Q: What chemical problem does this site on the serine-protein kinase RsbW from Aneurinibacillus pose?

A: Its largely helical surface mixes hydrophobic side chains with acidic and basic ones. A binder has to cover the greasy parts without stranding the charges beside them.

Q: The target sequence is: MRELQLVCIKKQELPFIREQISTFIRETVPDDSVLLEIAVNEAINNAMRYGNRGEPRSVTIRLHSTGKRLVVRVRDDGEGFKGNERLQKLSYAYYSTHEELYKESGRGLYIMKTVTDYIKYNEKGNEVMLVKYTDSCRKSSSVIDCSLVALGDNS

The starting design, a 72-residue minibinder, is: EKYKKEQSKYNKKLAERLLKQIRSNKDVFPGMTEKEREEIIKDFQRAIESGNTDLIDAFAVFFALLKRAARQ

How are the candidates judged?

A: Each is compared with the incumbent, the best design so far. All structures and binding effects here are computed, not measured.

Q: Is a candidate with A64G and R68W, in helix 3, worse at binding than the starting design?

A: Yes, it is predicted to be worse. R68 hydrogen-bonds to the backbone of target T114 and T116, whereas tryptophan finds no stable partner. Glycine gives up A64's packing against T114 and may loosen the helix. Either mutation could be responsible.

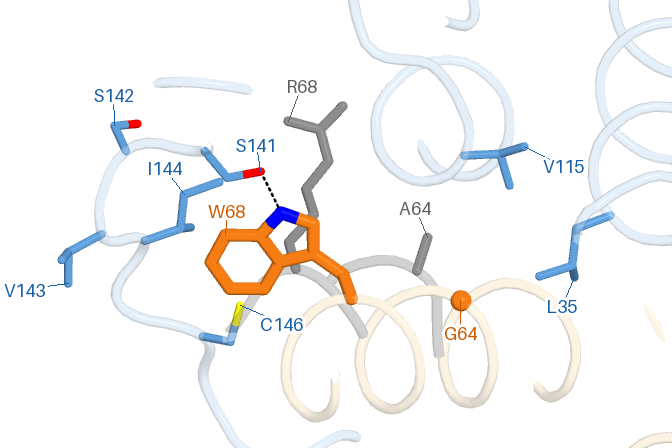
R68W and A64G near target L35 and V115, with old side chains in gray, new ones in orange and target residues in blue. Throughout, dashed lines are the polar contacts of just the one model drawn; the discussion ignores those that don't recur across predictions.

Q: Were the binder to carry Q21E in helix 1 and T53K in helix 3, how would it fare?

A: Likely better, and this becomes the incumbent. T53 has no lasting contact, but lysine forms a salt bridge with target E42, plausibly offsetting the repulsion between E42 and binder D57. Position 21 goes from packing on target V34 to grazing it. The credit cannot be divided.

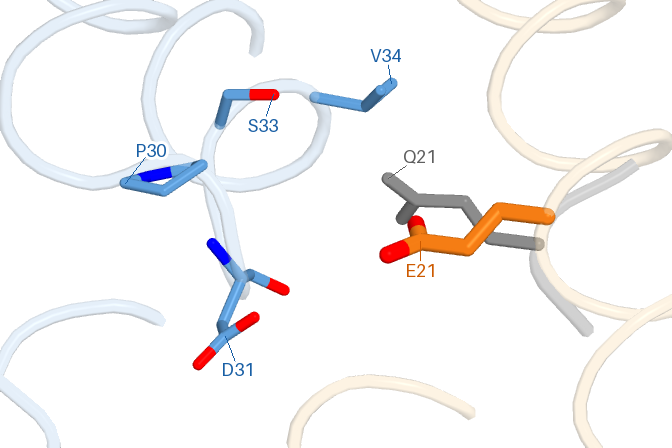
Q21E beside target D31 and V34.

Q: Do E6D and L14A, in helix 1, strengthen the binder's hold?

A: No, predicted binding gets much weaker. Binder L14 lies against target E37 and I38, while alanine reaches only I38. Position 6 hardly meets the target before or after, so the lost leucine bulk is the likelier cause.

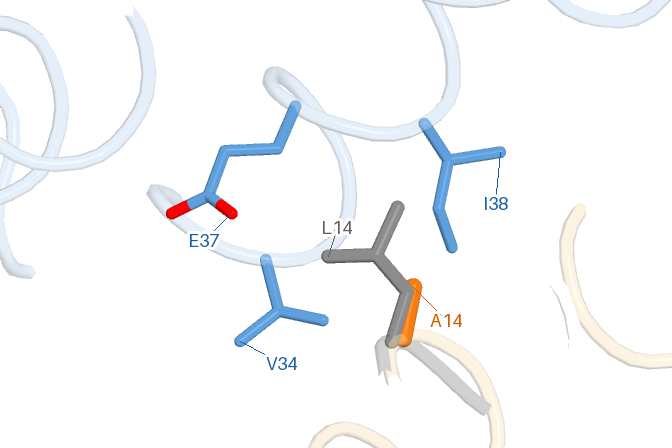
L14A facing target V34, E37 and I38.

Q: Is binding preserved, improved or reduced following Y10Q and R17V in helix 1?

A: Reduced, in the prediction. Glutamine keeps the tyrosine's contact with target R18 but loses N41. Valine still meets target V34 but cannot replace the arginine's salt bridge to E37.

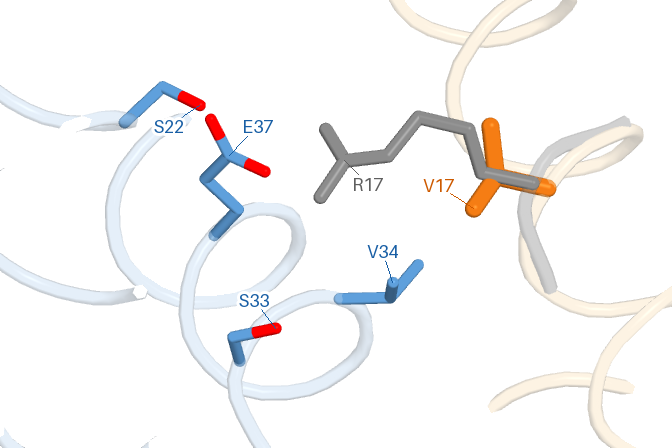
R17V near target V34 and E37.

Q: Is the candidate with Y10L and L18V, also in helix 1, a worse binder?

A: Yes, it is predicted to be far worse. In the incumbent, Y10 rests on target R18 and N41, and L18 on V34 and L35. The smaller replacements may leave gaps, but the candidate has no reliable placement from which to read contacts.

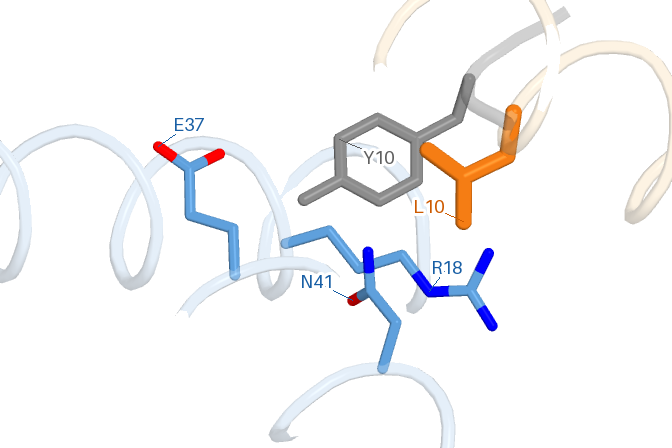
Y10L beside target R18, E37 and N41.

Q: How would the binder fare with K53L and R68D in helix 3?

A: Likely worse. Leucine forfeits the salt bridge to target E42. Aspartate gains one with target R138, but cannot donate the hydrogen bonds that arginine gives to the T114 and T116 backbone.

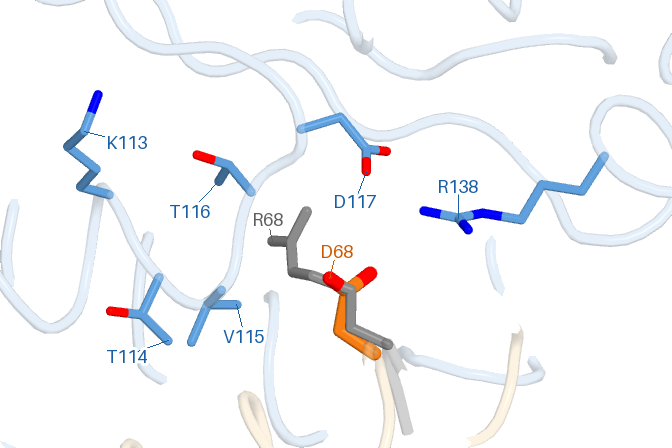
R68D near target T114, T116 and R138.

Q: Do L14F and E21Q in helix 1, with L65W in helix 3, tighten the hold?

A: No, computed binding is far weaker, with no dependable pose. Binder L14 normally sits on target E37 and I38, and L65 on T114, so larger rings may crowd those spots. E21Q restores the starting residue at a marginal contact.

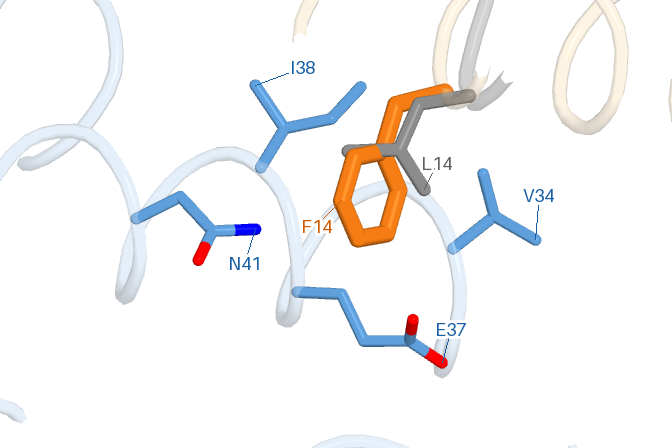
L14F facing target E37, I38 and N41.

Q: What happens to binding following Y3F and Q7E in helix 1 and A60V in helix 3?

A: It is predicted to improve, and all three carry forward. Phenylalanine keeps the contact with target K11 and adds M48. Glutamate retains the hydrogen bond to target N45 and gains a salt bridge with R49. Valine packs against target I38 and I111, where alanine only brushes L35 and I38. Each could contribute.

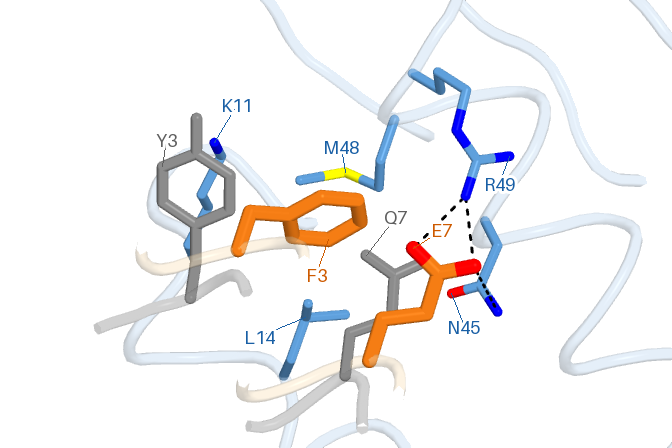
Y3F and Q7E near target K11, N45, M48 and R49, with the old binder laid onto the new pose.

Q: Is a candidate with E6Y and R17Y, in helix 1, worse than the incumbent?

A: Yes, by prediction. The tyrosines lie against target P15 and V34, but E6's salt bridge to target R18 and R17's to E37 both disappear. The new packing apparently does not compensate.

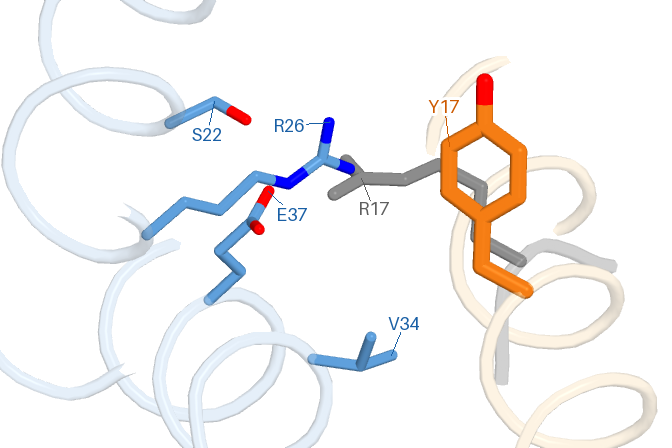
R17Y among target R26, V34 and E37.

Q: Were it to carry E6L, I40M and D54K, one in each helix, how would it fare?

A: Likely on par, so the incumbent stays. Positions 6 and 54 lose their salt bridges to target R18 and R107, although K54 packs against Y102 and R107. Position 40 has no settled contact either way. Neither bridge seems essential.

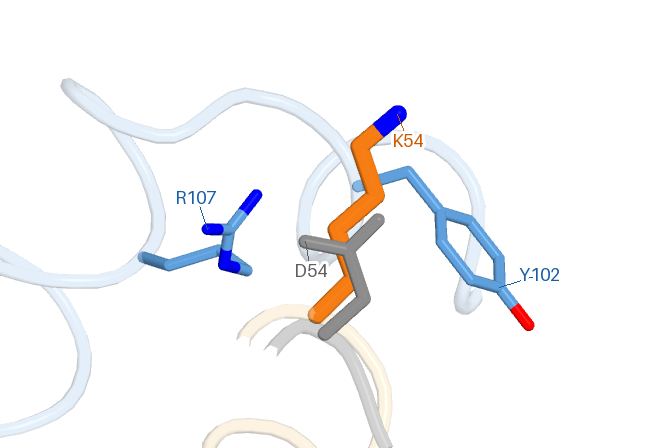
D54K beside target Y102 and R107.

Q: Do E7A and L18N, in helix 1, strengthen binding?

A: No, it is predicted to weaken sharply, leaving no trustworthy pose. Alanine cannot make E7's polar bonds to target N45 and R49. Asparagine puts an amide where leucine covers target V34, L35 and I38, probably a poor match for that hydrophobic patch.

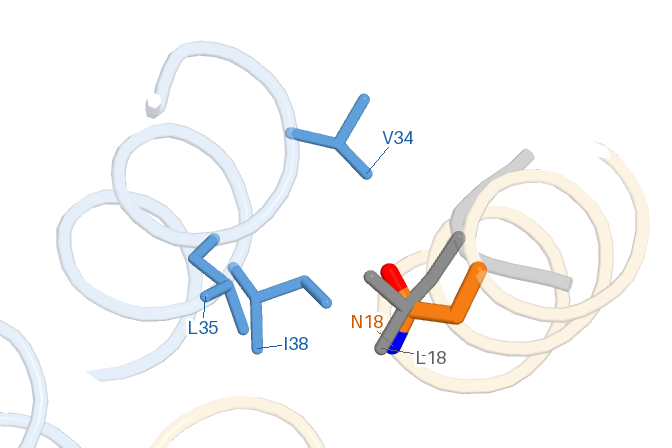
L18N near target V34, L35 and I38, with the variant laid onto the earlier design's pose.

Q: Is binding preserved, improved or reduced with L14E in helix 1 and L65I in helix 3?

A: Greatly reduced in the model, and the placement is uncertain. Glutamate would bring negative charge to where leucine packs against target E37, I38 and N41, perhaps repelling E37. Isoleucine's branching could also disturb the fit against target T114.

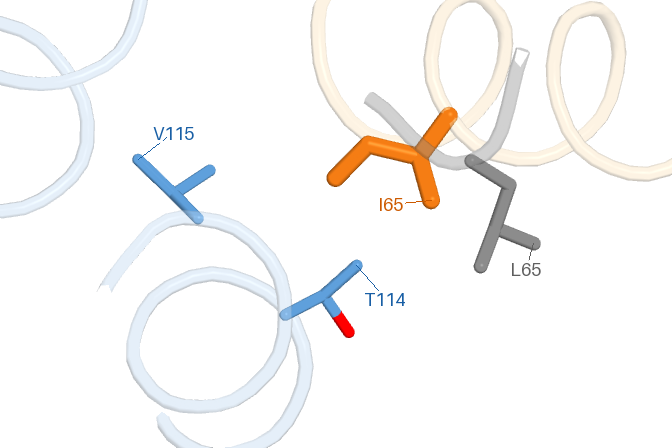
L65I next to target T114 and V115.

Q: Does a candidate with E6L, L14R and R17M, all in helix 1, bind less well?

A: Yes, that is the prediction. R14 still packs on target E37 and I38 and takes over the E37 salt bridge that M17 cannot make, but loses N41. L6 leaves target R18, and binder E7 turns toward it, abandoning N45 and R49. Relocating the positive charge apparently disturbs other contacts, though the mutations' effects are entangled.

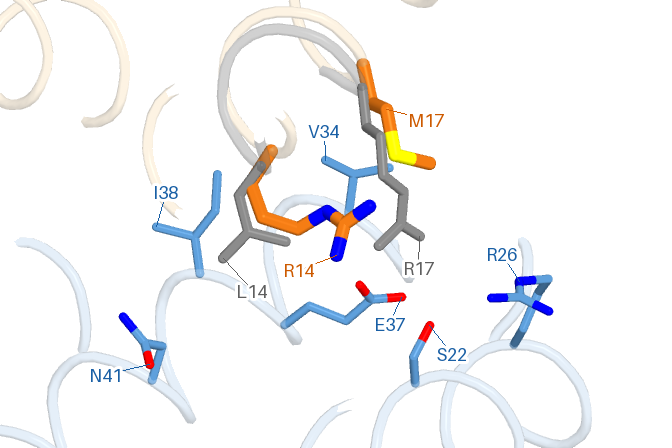
L14R and R17M near target V34, E37, I38 and N41.

Q: How would L14F in helix 1 fare together with D57T in helix 3?

A: Likely far worse. Phenylalanine touches the same target residues as leucine, and threonine stays against target R107 and I111 while removing a repulsion with E42. Binder K53 loses its bridge to E42 and Y10 leaves N41, but the contacts do not readily explain so large a drop.

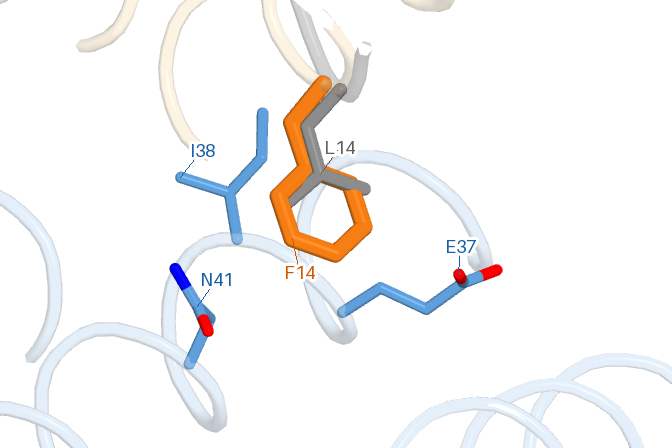
L14F against target E37, I38 and N41.

Q: Do L14Y and E21K in helix 1, with D54Y in helix 3, strengthen the hold?

A: No, modelled binding gets weaker. K21 gains a hydrogen bond to the target's P30 backbone, and Y54 trades the R107 salt bridge for wider packing on target Y95 and Y102. Y14 keeps leucine's partners, but binder Y10 again leaves target N41, hinting that a ring at 14 displaces its neighbor.

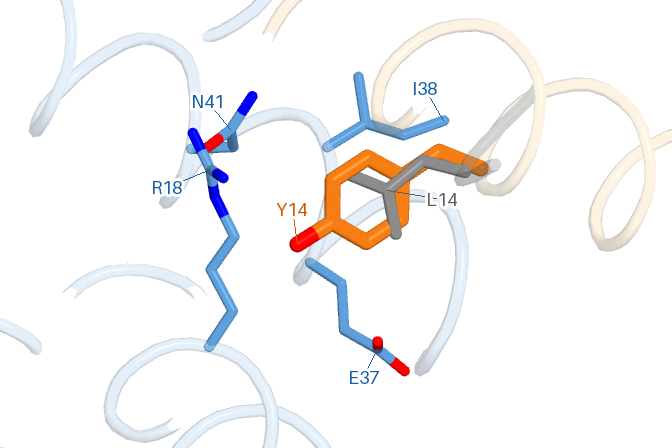
L14Y near target E37, I38 and N41.

Q: What becomes of binding following K5E in helix 1 and R68K in helix 3?

A: It is predicted to be preserved, and the incumbent stands. Position 5 stays out of the interface. Lysine lacks arginine's salt bridge to target D117, but keeps the backbone hydrogen bonds to T114 and T116 and adds K113. Those backbone bonds seem to be what matters here.

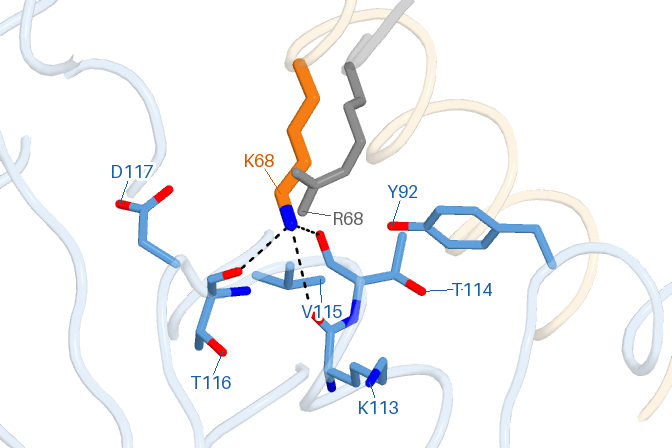
R68K beside target K113, T114, T116 and D117.

Q: Is the candidate with K42A in helix 2 and V60A in helix 3 worse?

A: Yes, it is expected to bind less well. Binder position 42 has no regular target contact, whereas shrinking V60 gives up firm packing on target I38 and I111. Binder E7 also shifts from N45 and R49 to R18. The valine is the likelier loss.

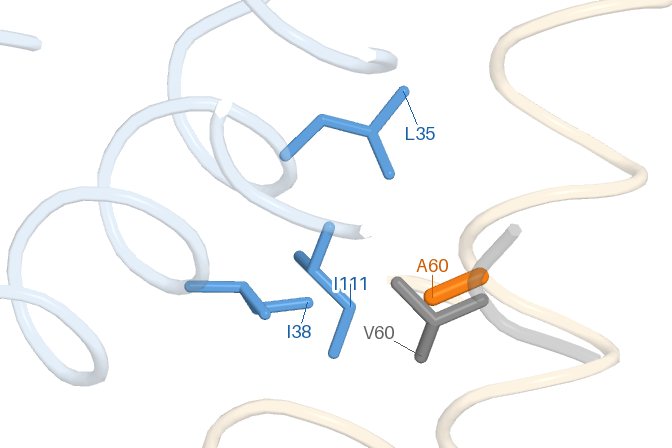
V60A facing target L35, I38 and I111.

Q: Were the binder to carry D54A and A58K in helix 3, how would it fare?

A: Likely better, so it takes over as incumbent. Alanine still rests against target R107 without the salt bridge, and lysine just grazes Y102, where A58 has no lasting contact. These contacts do not explain the gain, though alanine's preference for helices might help.

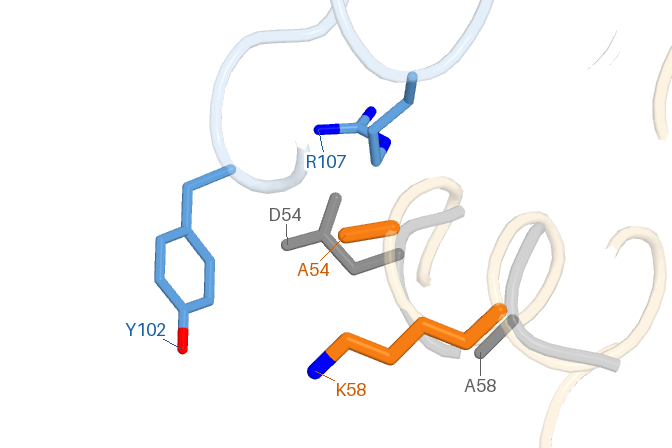
D54A and A58K beside target Y102 and R107.

Q: Do K13Y in helix 1 and V61I in helix 3 strengthen binding?

A: No, predicted binding stays roughly where it is, and neither is kept. Position 13 remains clear of the target, and isoleucine covers target Y110 and I111 much as valine does.

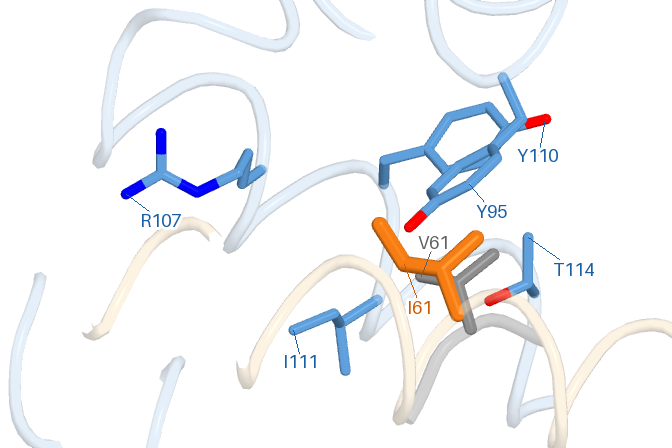
V61I against target Y110 and I111.

Q: Which design is best overall?

A: The one carrying Y3F, Q7E, Q21E, T53K, D54A, A58K and A60V. It is predicted to bind far better than the start, with a confidently modelled interface.

Its sequence is: EKFKKEESKYNKKLAERLLKEIRSNKDVFPGMTEKEREEIIKDFQRAIESGNKALIDKFVVFFALLKRAARQ

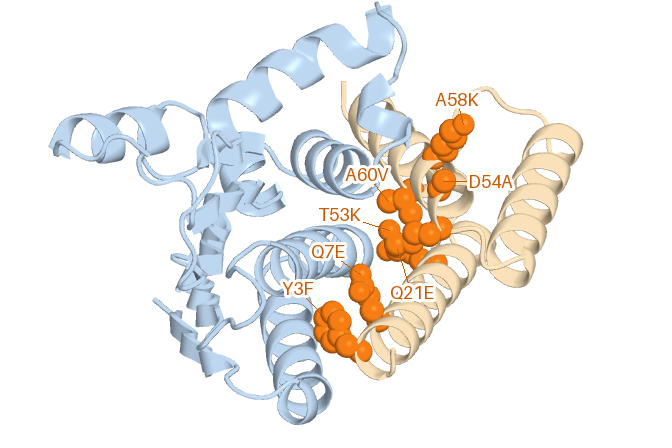
The whole final complex, with the target in pale blue, the binder in pale orange and side chains that differ from the start as orange spheres.

Q: What does this target want from a binder?

A: The predictions favor a hydrophobic center built from helices 1 and 3. Binder L14 and L18 cover the target's V34, L35 and I38 region, V60 spans I38 and I111, valine or isoleucine at 61 meets Y110 and I111, and A64 and L65 rest on T114. Farther out, F3 reaches target M48 and Y10 lies across R18 and N41.

Around that center they favor matched polar groups: binder E7 for target N45 and R49, R17 for E37, K53 for E42, and arginine or lysine at 68 for the T114 and T116 backbone. The salt bridges from binder positions 6 and 54 look dispensable.

They disfavor replacing binder L14, whether with something smaller, aromatic or charged, as well as shrinking L18 or V60 and removing the positive charge at 17 or 68. Since these mutations always come with others, each position's role remains an inference.